An arginine wedged in sequence between an aspartate and a glutamate, just where a loop ran into a helix, was the most distinctive residue of this site. The target was a four-helix bundle copper-binding protein from Bacillales, and the binder was an antibody Fv. Every structure and outcome here was computed, and none was tested by experiment.

Target sequence: MMFPRVHKIVQECGAMCEHMASHFLCMPDARSRIHQIQLLRDCATICETLSCYIARRSVFAKAAANLCAYICEVCGNECAKFADRESQMCSRMCLKCAQECRTFAA

Starting design: VH: QVQLVQSGAEVKKPGASVKVSCKASGYDFTDYNINWMRQAPGQGLEWMGWIFTYGGYTTYADKFQGRVTFTLDTSISTAYMELSRLRSDDTAVYYCARNSEDPTAAAYWGQGTLVTVSS VL: DVVMTQSPLSLPVTLGQPASISCRSSQSLLDSDGKADLHWYLQKPGQSPQLLIYLVSNRASGVPDRFSGSGSGTDFTLKISRVEAEDVGVYYCMQNSGRSITFGQGTKLEIK

Predicted structure:
Amino acid sequence: MMFPRVHKIVQECGAMCEHMASHFLCMPDARSRIHQIQLLRDCATICETLSCYIARRSVFAKAAANLCAYICEVCGNECAKFADRESQMCSRMCLKCAQECRTFAA
Amino acid sequence: QVQLVQSGAEVKKPGASVKVSCKASGYDFTDYNINWMRQAPGQGLEWMGWIFTYGGYTTYADKFQGRVTFTLDTSISTAYMELSRLRSDDTAVYYCARNSEDPTAAAYWGQGTLVTVSS
Amino acid sequence: DVVMTQSPLSLPVTLGQPASISCRSSQSLLDSDGKADLHWYLQKPGQSPQLLIYLVSNRASGVPDRFSGSGSGTDFTLKISRVEAEDVGVYYCMQNSGRSITFGQGTKLEIK
Repeated sequence: MMFPRVHKIVQECGAMCEHMASHFLCMPDARSRIHQIQLLRDCATICETLSCYIARRSVFAKAAANLCAYICEVCGNECAKFADRESQMCSRMCLKCAQECRTFAA
Repeated sequence: QVQLVQSGAEVKKPGASVKVSCKASGYDFTDYNINWMRQAPGQGLEWMGWIFTYGGYTTYADKFQGRVTFTLDTSISTAYMELSRLRSDDTAVYYCARNSEDPTAAAYWGQGTLVTVSS
Repeated sequence: DVVMTQSPLSLPVTLGQPASISCRSSQSLLDSDGKADLHWYLQKPGQSPQLLIYLVSNRASGVPDRFSGSGSGTDFTLKISRVEAEDVGVYYCMQNSGRSITFGQGTKLEIK
């Protein structure tokens, strides 16, 4: 079964964001990351939703992709504020996902 | 091959500004962040901040907040660092650096740019 | 910010002998899987810094196996099993945990 290129990217981004949110809750500096954690959870949720819409060929897939691009960009920019390797990896994945979602929605 | 080439040495007076360029080649410029470091003569390395080359988000070390600005020209794969209100203790070699794919640590460094601030 | 403290700051070594450099952080650098964001650089005379060891113990590409890193928590060590003339320079540890990047003060390694 073949899906658009963005489908795999969105699934990977969503999984990364969900993992990162859980990971940072267990870190000693979790209080300094509350905004990051909240955005990671929002990003994971919209990525999961978009993945479903792409797979079922929903008429709402492009609208969801525009929202996903915006949330991923905001989340990616928040992650970029932190030096740790997980935040930097997640930042790049979110910003790449945002670009791919914009391409898909165009 | 990954390569970062910086602009040449500069001599400035106190109160002036300097803008150092860092031209990247050998990879997709927007896939990796650019870090800026400096090293005063006979001193250790000091991190100044980074810029995320996709989207242009910047993080500045507290010491430089308000005096340093990082910018990009993605059309020519170039990052810039501008430091304003120069003082004699800003005399240093300034480096740009890119991380490797796995670690976030800076793995590819430019050749350095000597900025001399003569009082 | 996390303060990185190196010792010794000056390390004269006889060729062929081992060398050891210590780096201590002001707070724990532990990752949940034990891989701290702690790295080692060498700056040879007149050159840009080069990455030697990343994530505590992984050698960067092209780095000889006589270099090794170890440690956890707040205490980290770089070891050179047999010092060669080309190893002369200043060694820095660096951390990128949390909001900022900080370097140790540097350890100047030189041949006696």

Numbering runs sequentially along each chain, without an antibody scheme, and residues given no chain belong to the target.

The first trial combined heavy-chain T to M at position 104 with light-chain D to W at position 31 and N to I at position 96. Predicted binding was diminished in this mutant. Neither it nor the starting Fv docked convincingly, so contacts offered no explanation, and the start remained the working design.

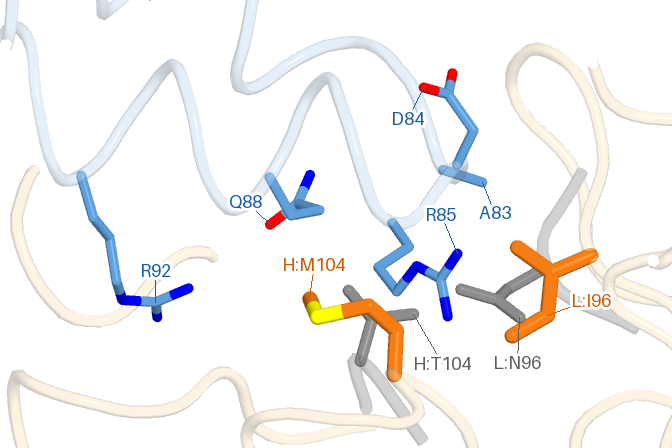
Heavy-chain T to M at position 104 and light-chain N to I at position 96 near A83, D84 and R85, with old side chains gray, new ones orange and target residues blue. Dashes in these pictures mark polar contacts in a single prediction; only those that persist from model to model count as bonds in the text.

After heavy-chain Y to V at position 57, predicted affinity stood above that of the working design. The Fv now adopted a defined pose, with this CDR-H2 valine against N77. A compact side chain probably fitted the helix surface where a ring could not. The substitution was kept.

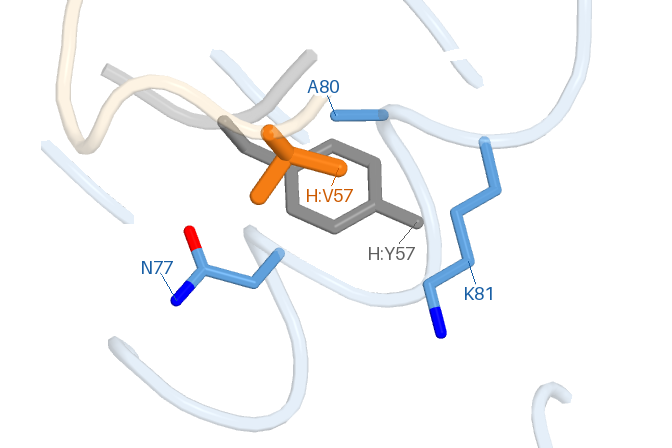
Heavy-chain Y to V at position 57, beside N77, A80 and K81.

Light-chain R to E at position 99 was predicted to leave the Fv less able to bind. The arginine had rested on F82, and with glutamate the pose became uncertain. Aromatic rings generally suit arginine better than a carboxylate, which may have been the reason. Arginine stayed.

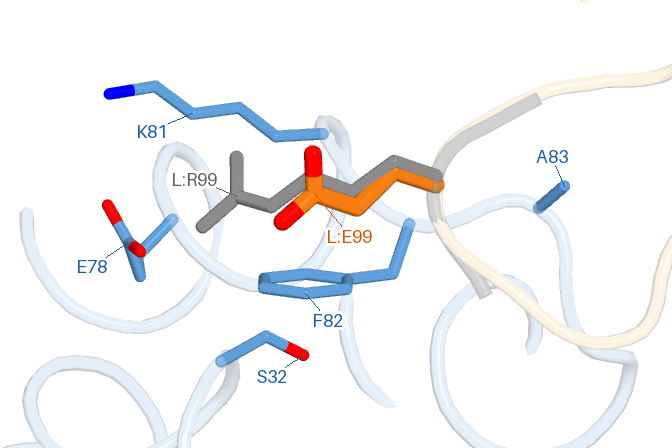
Light-chain R to E at position 99, near E78, K81 and F82.

The verdict on heavy-chain N to V at position 33 and T to W at position 104, with light-chain S to E at position 32, was far poorer predicted binding. The asparagine had hydrogen-bonded to Q88, the threonine had lain against R85, and the serine had hydrogen-bonded to H23. No reliable pose survived, and all were dropped, though none could be blamed individually.

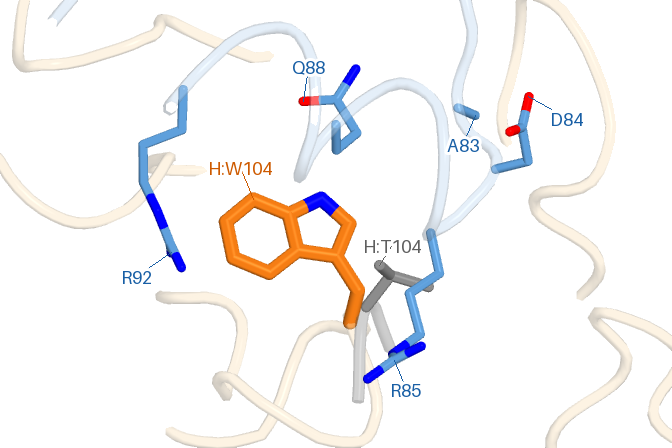
Heavy-chain T to W at position 104, near R85, Q88 and R92.

When light-chain S to G at position 32 was applied, computed binding stayed about flat. Glycine gave up the H23 hydrogen bond and only grazed H23 and M27. Heavy-chain F52 shifted from L95 to Q88, and heavy-chain P103 reached M89. The bond seemed either dispensable or compensated, and the working design kept serine.

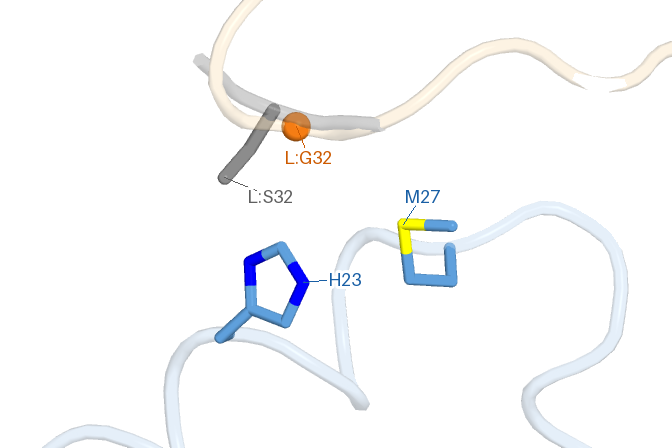
Light-chain S to G at position 32, beside H23 and M27.

With heavy-chain G to R at position 55, predicted binding was enhanced. Glycine had made no lasting contact, whereas arginine lay along N77 and formed a salt bridge with E73, despite approaching the like charge of R102. Heavy-chain P103 also gained Q88. Reaching this unused surface plausibly helped, and arginine was carried forward.

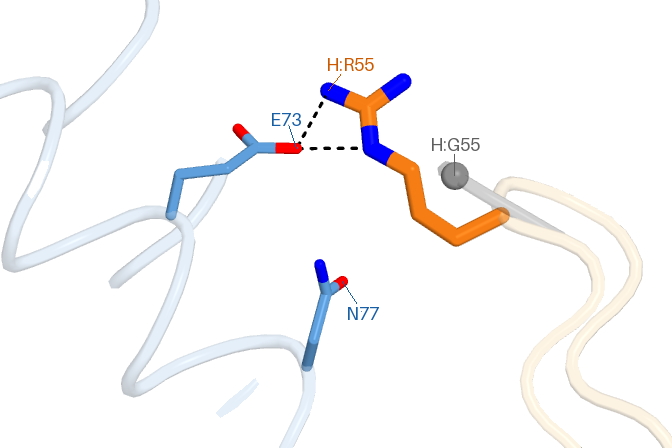
Heavy-chain G to R at position 55, with E73 and N77.

After heavy-chain Y to L at position 54 and R to N at position 55, plus light-chain S to D at position 97, modelled affinity fell far below the working design's. The tyrosine had touched L95, the arginine had paired with E73, and the serine backbone had hydrogen-bonded to R33. The variant could not be placed reliably, leaving the culprit unknown, and was discarded.

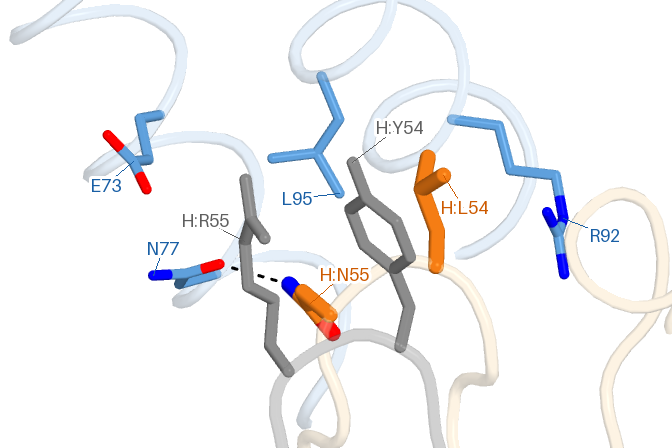
Heavy-chain Y to L at position 54 and R to N at position 55, near E73, N77 and L95.

Light-chain Q to Y at position 27 was expected to leave the Fv about as able to bind. Both side chains leaned on P28 in a target loop, so the ring apparently added nothing. Glutamine remained.

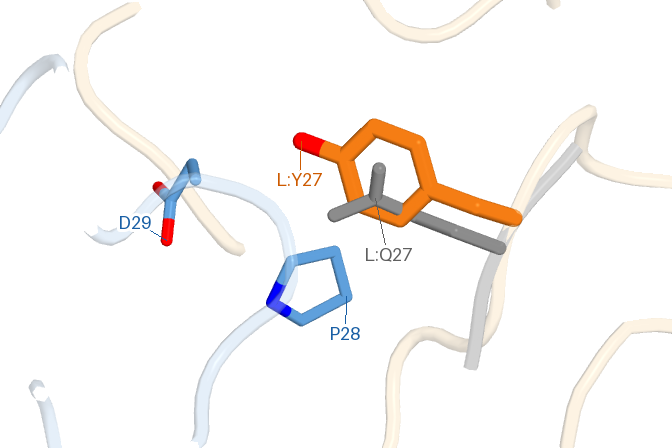
Light-chain Q to Y at position 27, beside P28 and D29.

For heavy-chain R to Q at position 55, with light-chain D to L at position 31 and L to F at position 55, the result was far poorer predicted binding. The arginine had bridged to E73, while the light-chain aspartate and leucine had met R85 through a salt bridge and packing, respectively. No dependable pose emerged, and the set was rejected.

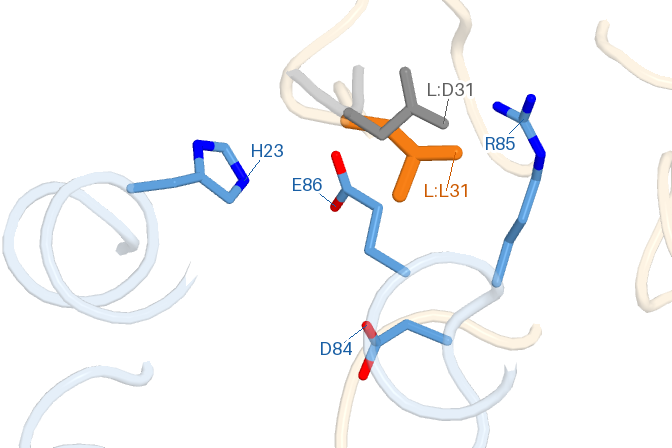
Light-chain D to L at position 31, near H23, R85 and E86.

When heavy-chain R to Q at position 55 was applied alone, computed binding held roughly steady. Glutamine retained N77 but shed both the E73 bridge and the proximity to R102, so either packing mattered most or the charge effects cancelled. This implicated the light-chain pair around R85 in the preceding loss. The working design kept arginine.

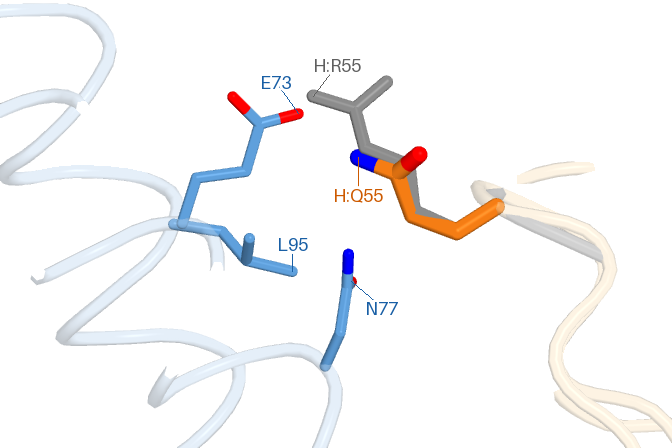
Heavy-chain R to Q at position 55, with E73, N77 and L95.

In the mutant with light-chain D to T at position 31, S to K at position 32 and I to V at position 101, predicted binding was diminished. Threonine lost the R85 salt bridge, lysine lost serine's hydrogen bonds to H19 and E86, and valine scarcely reached A83. The backbone bond from light-chain G98 to D84 also went. A new bond from heavy-chain N33 to R92 apparently could not repay these losses, and nothing was kept.

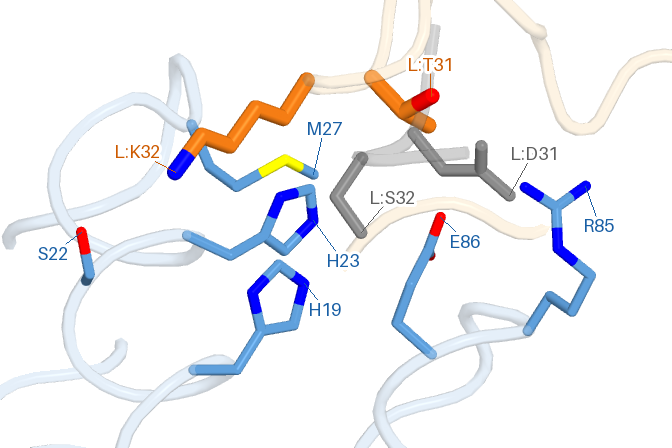
Light-chain D to T at position 31 and S to K at position 32, near H19, H23, R85 and E86.

After light-chain D to E at position 33, predicted affinity rose above the working design's, and glutamate was adopted. Both acids formed a salt bridge with R85 and sat near E86. The extra methylene may have eased the geometry, but the contacts themselves did not explain the gain.

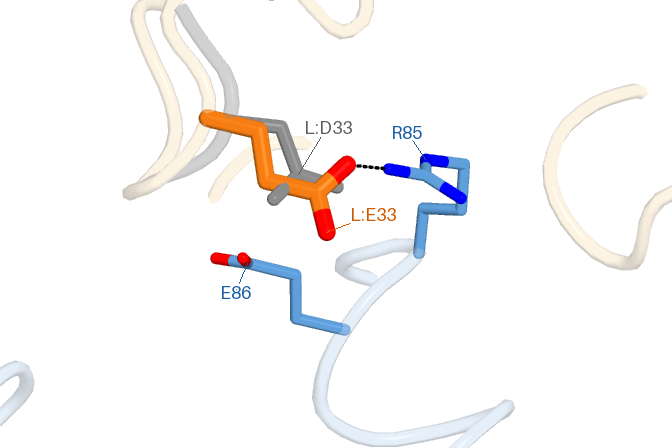
Light-chain D to E at position 33, beside R85 and E86.

Heavy-chain P to L at position 103 and T to S at position 104, with light-chain E to D at position 33, were predicted to leave binding much as it was. Leucine added R92 to proline's contacts with Q88 and M89, and serine and aspartate still met R85, but light-chain G98 lost its D84 bond. Extra packing may have offset the return to aspartate. The working design was unchanged.

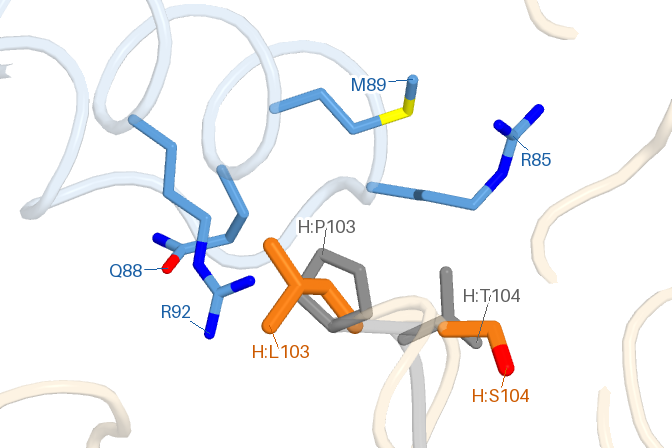
Heavy-chain P to L at position 103 and T to S at position 104, near R85, Q88, M89 and R92.

The upshot of heavy-chain Y to N at position 54, N to W at position 99 and E to F at position 101 was improved predicted binding. Where glutamate had only brushed R92, phenylalanine spread across R85, Q88, M89 and R92, whose long side chains offered nonpolar surface. Tryptophan skimmed A83 and Q88, and asparagine let go of L95, which heavy-chain R55 picked up. Heavy-chain T104 slipped off R85, and light-chain I101 off A83. The added CDR-H3 packing was a plausible cause, though no substitution was isolated, and all were kept.

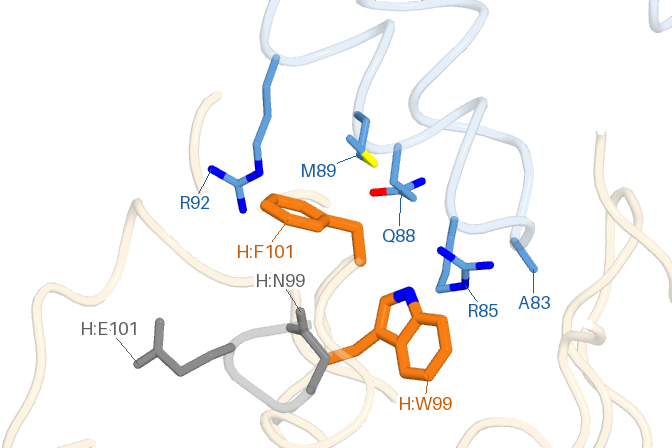
Heavy-chain N to W at position 99 and E to F at position 101 near A83, Q88, M89 and R92, with the old binder laid onto the new pose.

When heavy-chain F to L at position 101 and T to S at position 104 were applied with light-chain S to Y at position 100, computed binding went up. Leucine held Q88, M89 and R92 but released R85, which the new serine now touched. Tyrosine, like its predecessor, hardly met A83, while light-chain I101 regained it. Smaller CDR-H3 side chains perhaps let the loops settle. The whole set entered the working design.

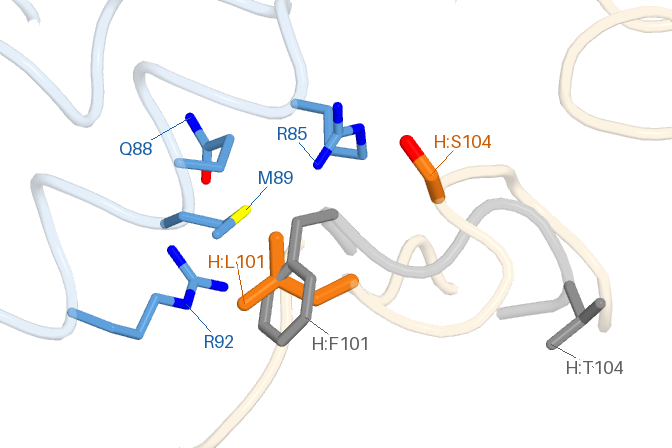
Heavy-chain F to L at position 101 and T to S at position 104, with R85, Q88, M89 and R92.

With light-chain N to R at position 96, predicted binding was diminished. Arginine preserved the bonds to the A83 and D84 backbone, but light-chain E33 lost its R85 salt bridge, heavy-chain S104 left R85, and heavy-chain W99 left Q88. The long cation probably disturbed its neighbours, and it was not kept.

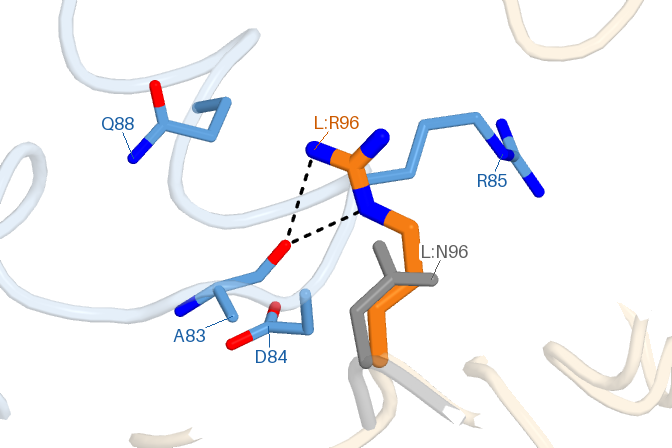
Light-chain N to R at position 96, near A83, D84, R85 and Q88.

After light-chain N to V at position 96, modelled affinity stood far below the working design's. Valine still touched A83, but the hydrogen bonds to the A83 and D84 backbone were gone. Since arginine had kept them and suffered less, they seemed to be this position's main contribution. Asparagine stayed.

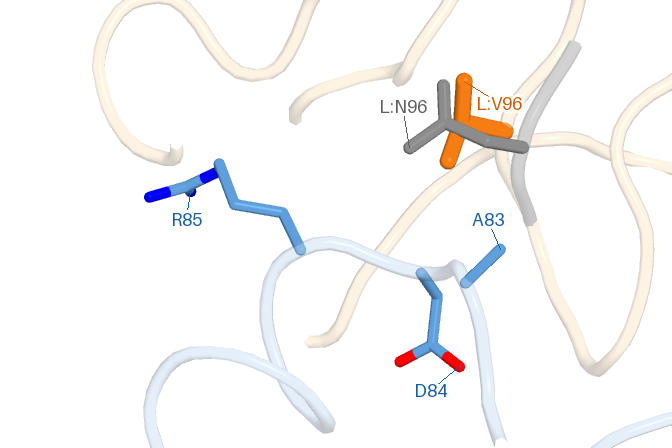
Light-chain N to V at position 96, beside A83, D84 and R85.

Heavy-chain V to R at position 57 was predicted to leave the Fv far less able to bind. Valine had by now nestled among N77, A80 and K81, whereas arginine merely grazed N77. As with the original tyrosine, size was a likely problem, perhaps compounded here by the charge of K81. Valine was retained.

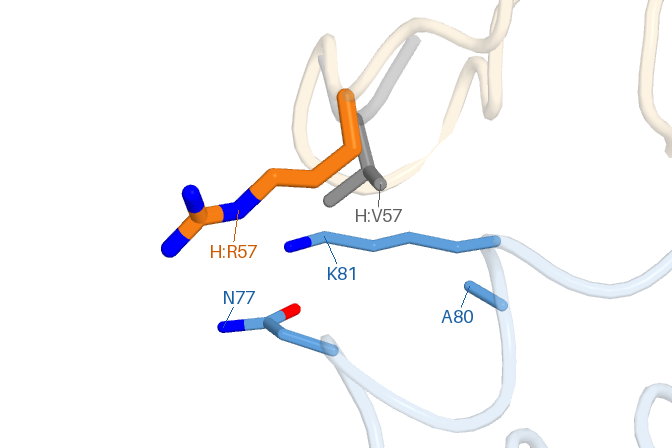
Heavy-chain V to R at position 57, with N77, A80 and K81.

The best design overall came from the fifteenth trial, with a confidently modelled interface and far better predicted binding than the start. Its new residues were heavy-chain N54, R55, V57, W99, L101 and S104, and light-chain E33 and Y100.

Final design: VH: QVQLVQSGAEVKKPGASVKVSCKASGYDFTDYNINWMRQAPGQGLEWMGWIFTNRGVTTYADKFQGRVTFTLDTSISTAYMELSRLRSDDTAVYYCARWSLDPSAAAYWGQGTLVTVSS VL: DVVMTQSPLSLPVTLGQPASISCRSSQSLLDSEGKADLHWYLQKPGQSPQLLIYLVSNRASGVPDRFSGSGSGTDFTLKISRVEAEDVGVYYCMQNSGRYITFGQGTKLEIK

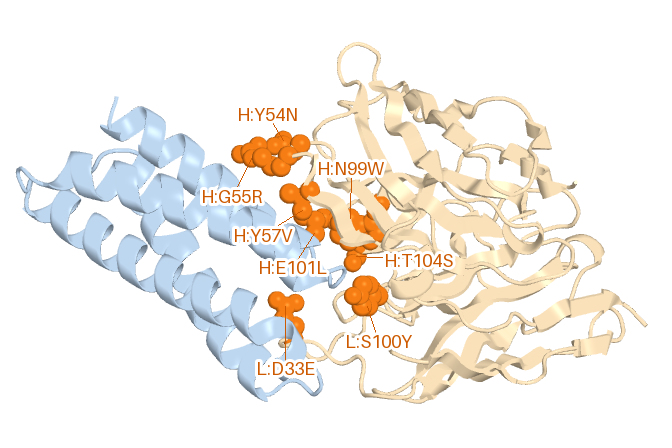
The whole final complex, with the target pale blue, the binder pale orange and side chains that differ from the start as orange spheres.

The predictions favored a binder that gripped the target from F82 to E86 largely through polar contacts. That meant acids at light-chain positions 31 and 33 facing R85, preferably glutamate at 33, a small residue at light-chain 32, and asparagine at light-chain 96 bonding to the A83 and D84 backbone alongside light-chain G98. Arginine at light-chain 99 covered F82.

On the helices they favored fitted packing: compact valine at heavy-chain 57, a long polar arginine or glutamine at heavy-chain 55, and, on the evidence of combined substitutions only, a hydrophobic residue at heavy-chain 101 against Q88, M89 and R92. They disfavored bulk at heavy-chain 57, glutamate at light-chain 99, valine or arginine at light-chain 96, and combinations that removed the acid from light-chain 31.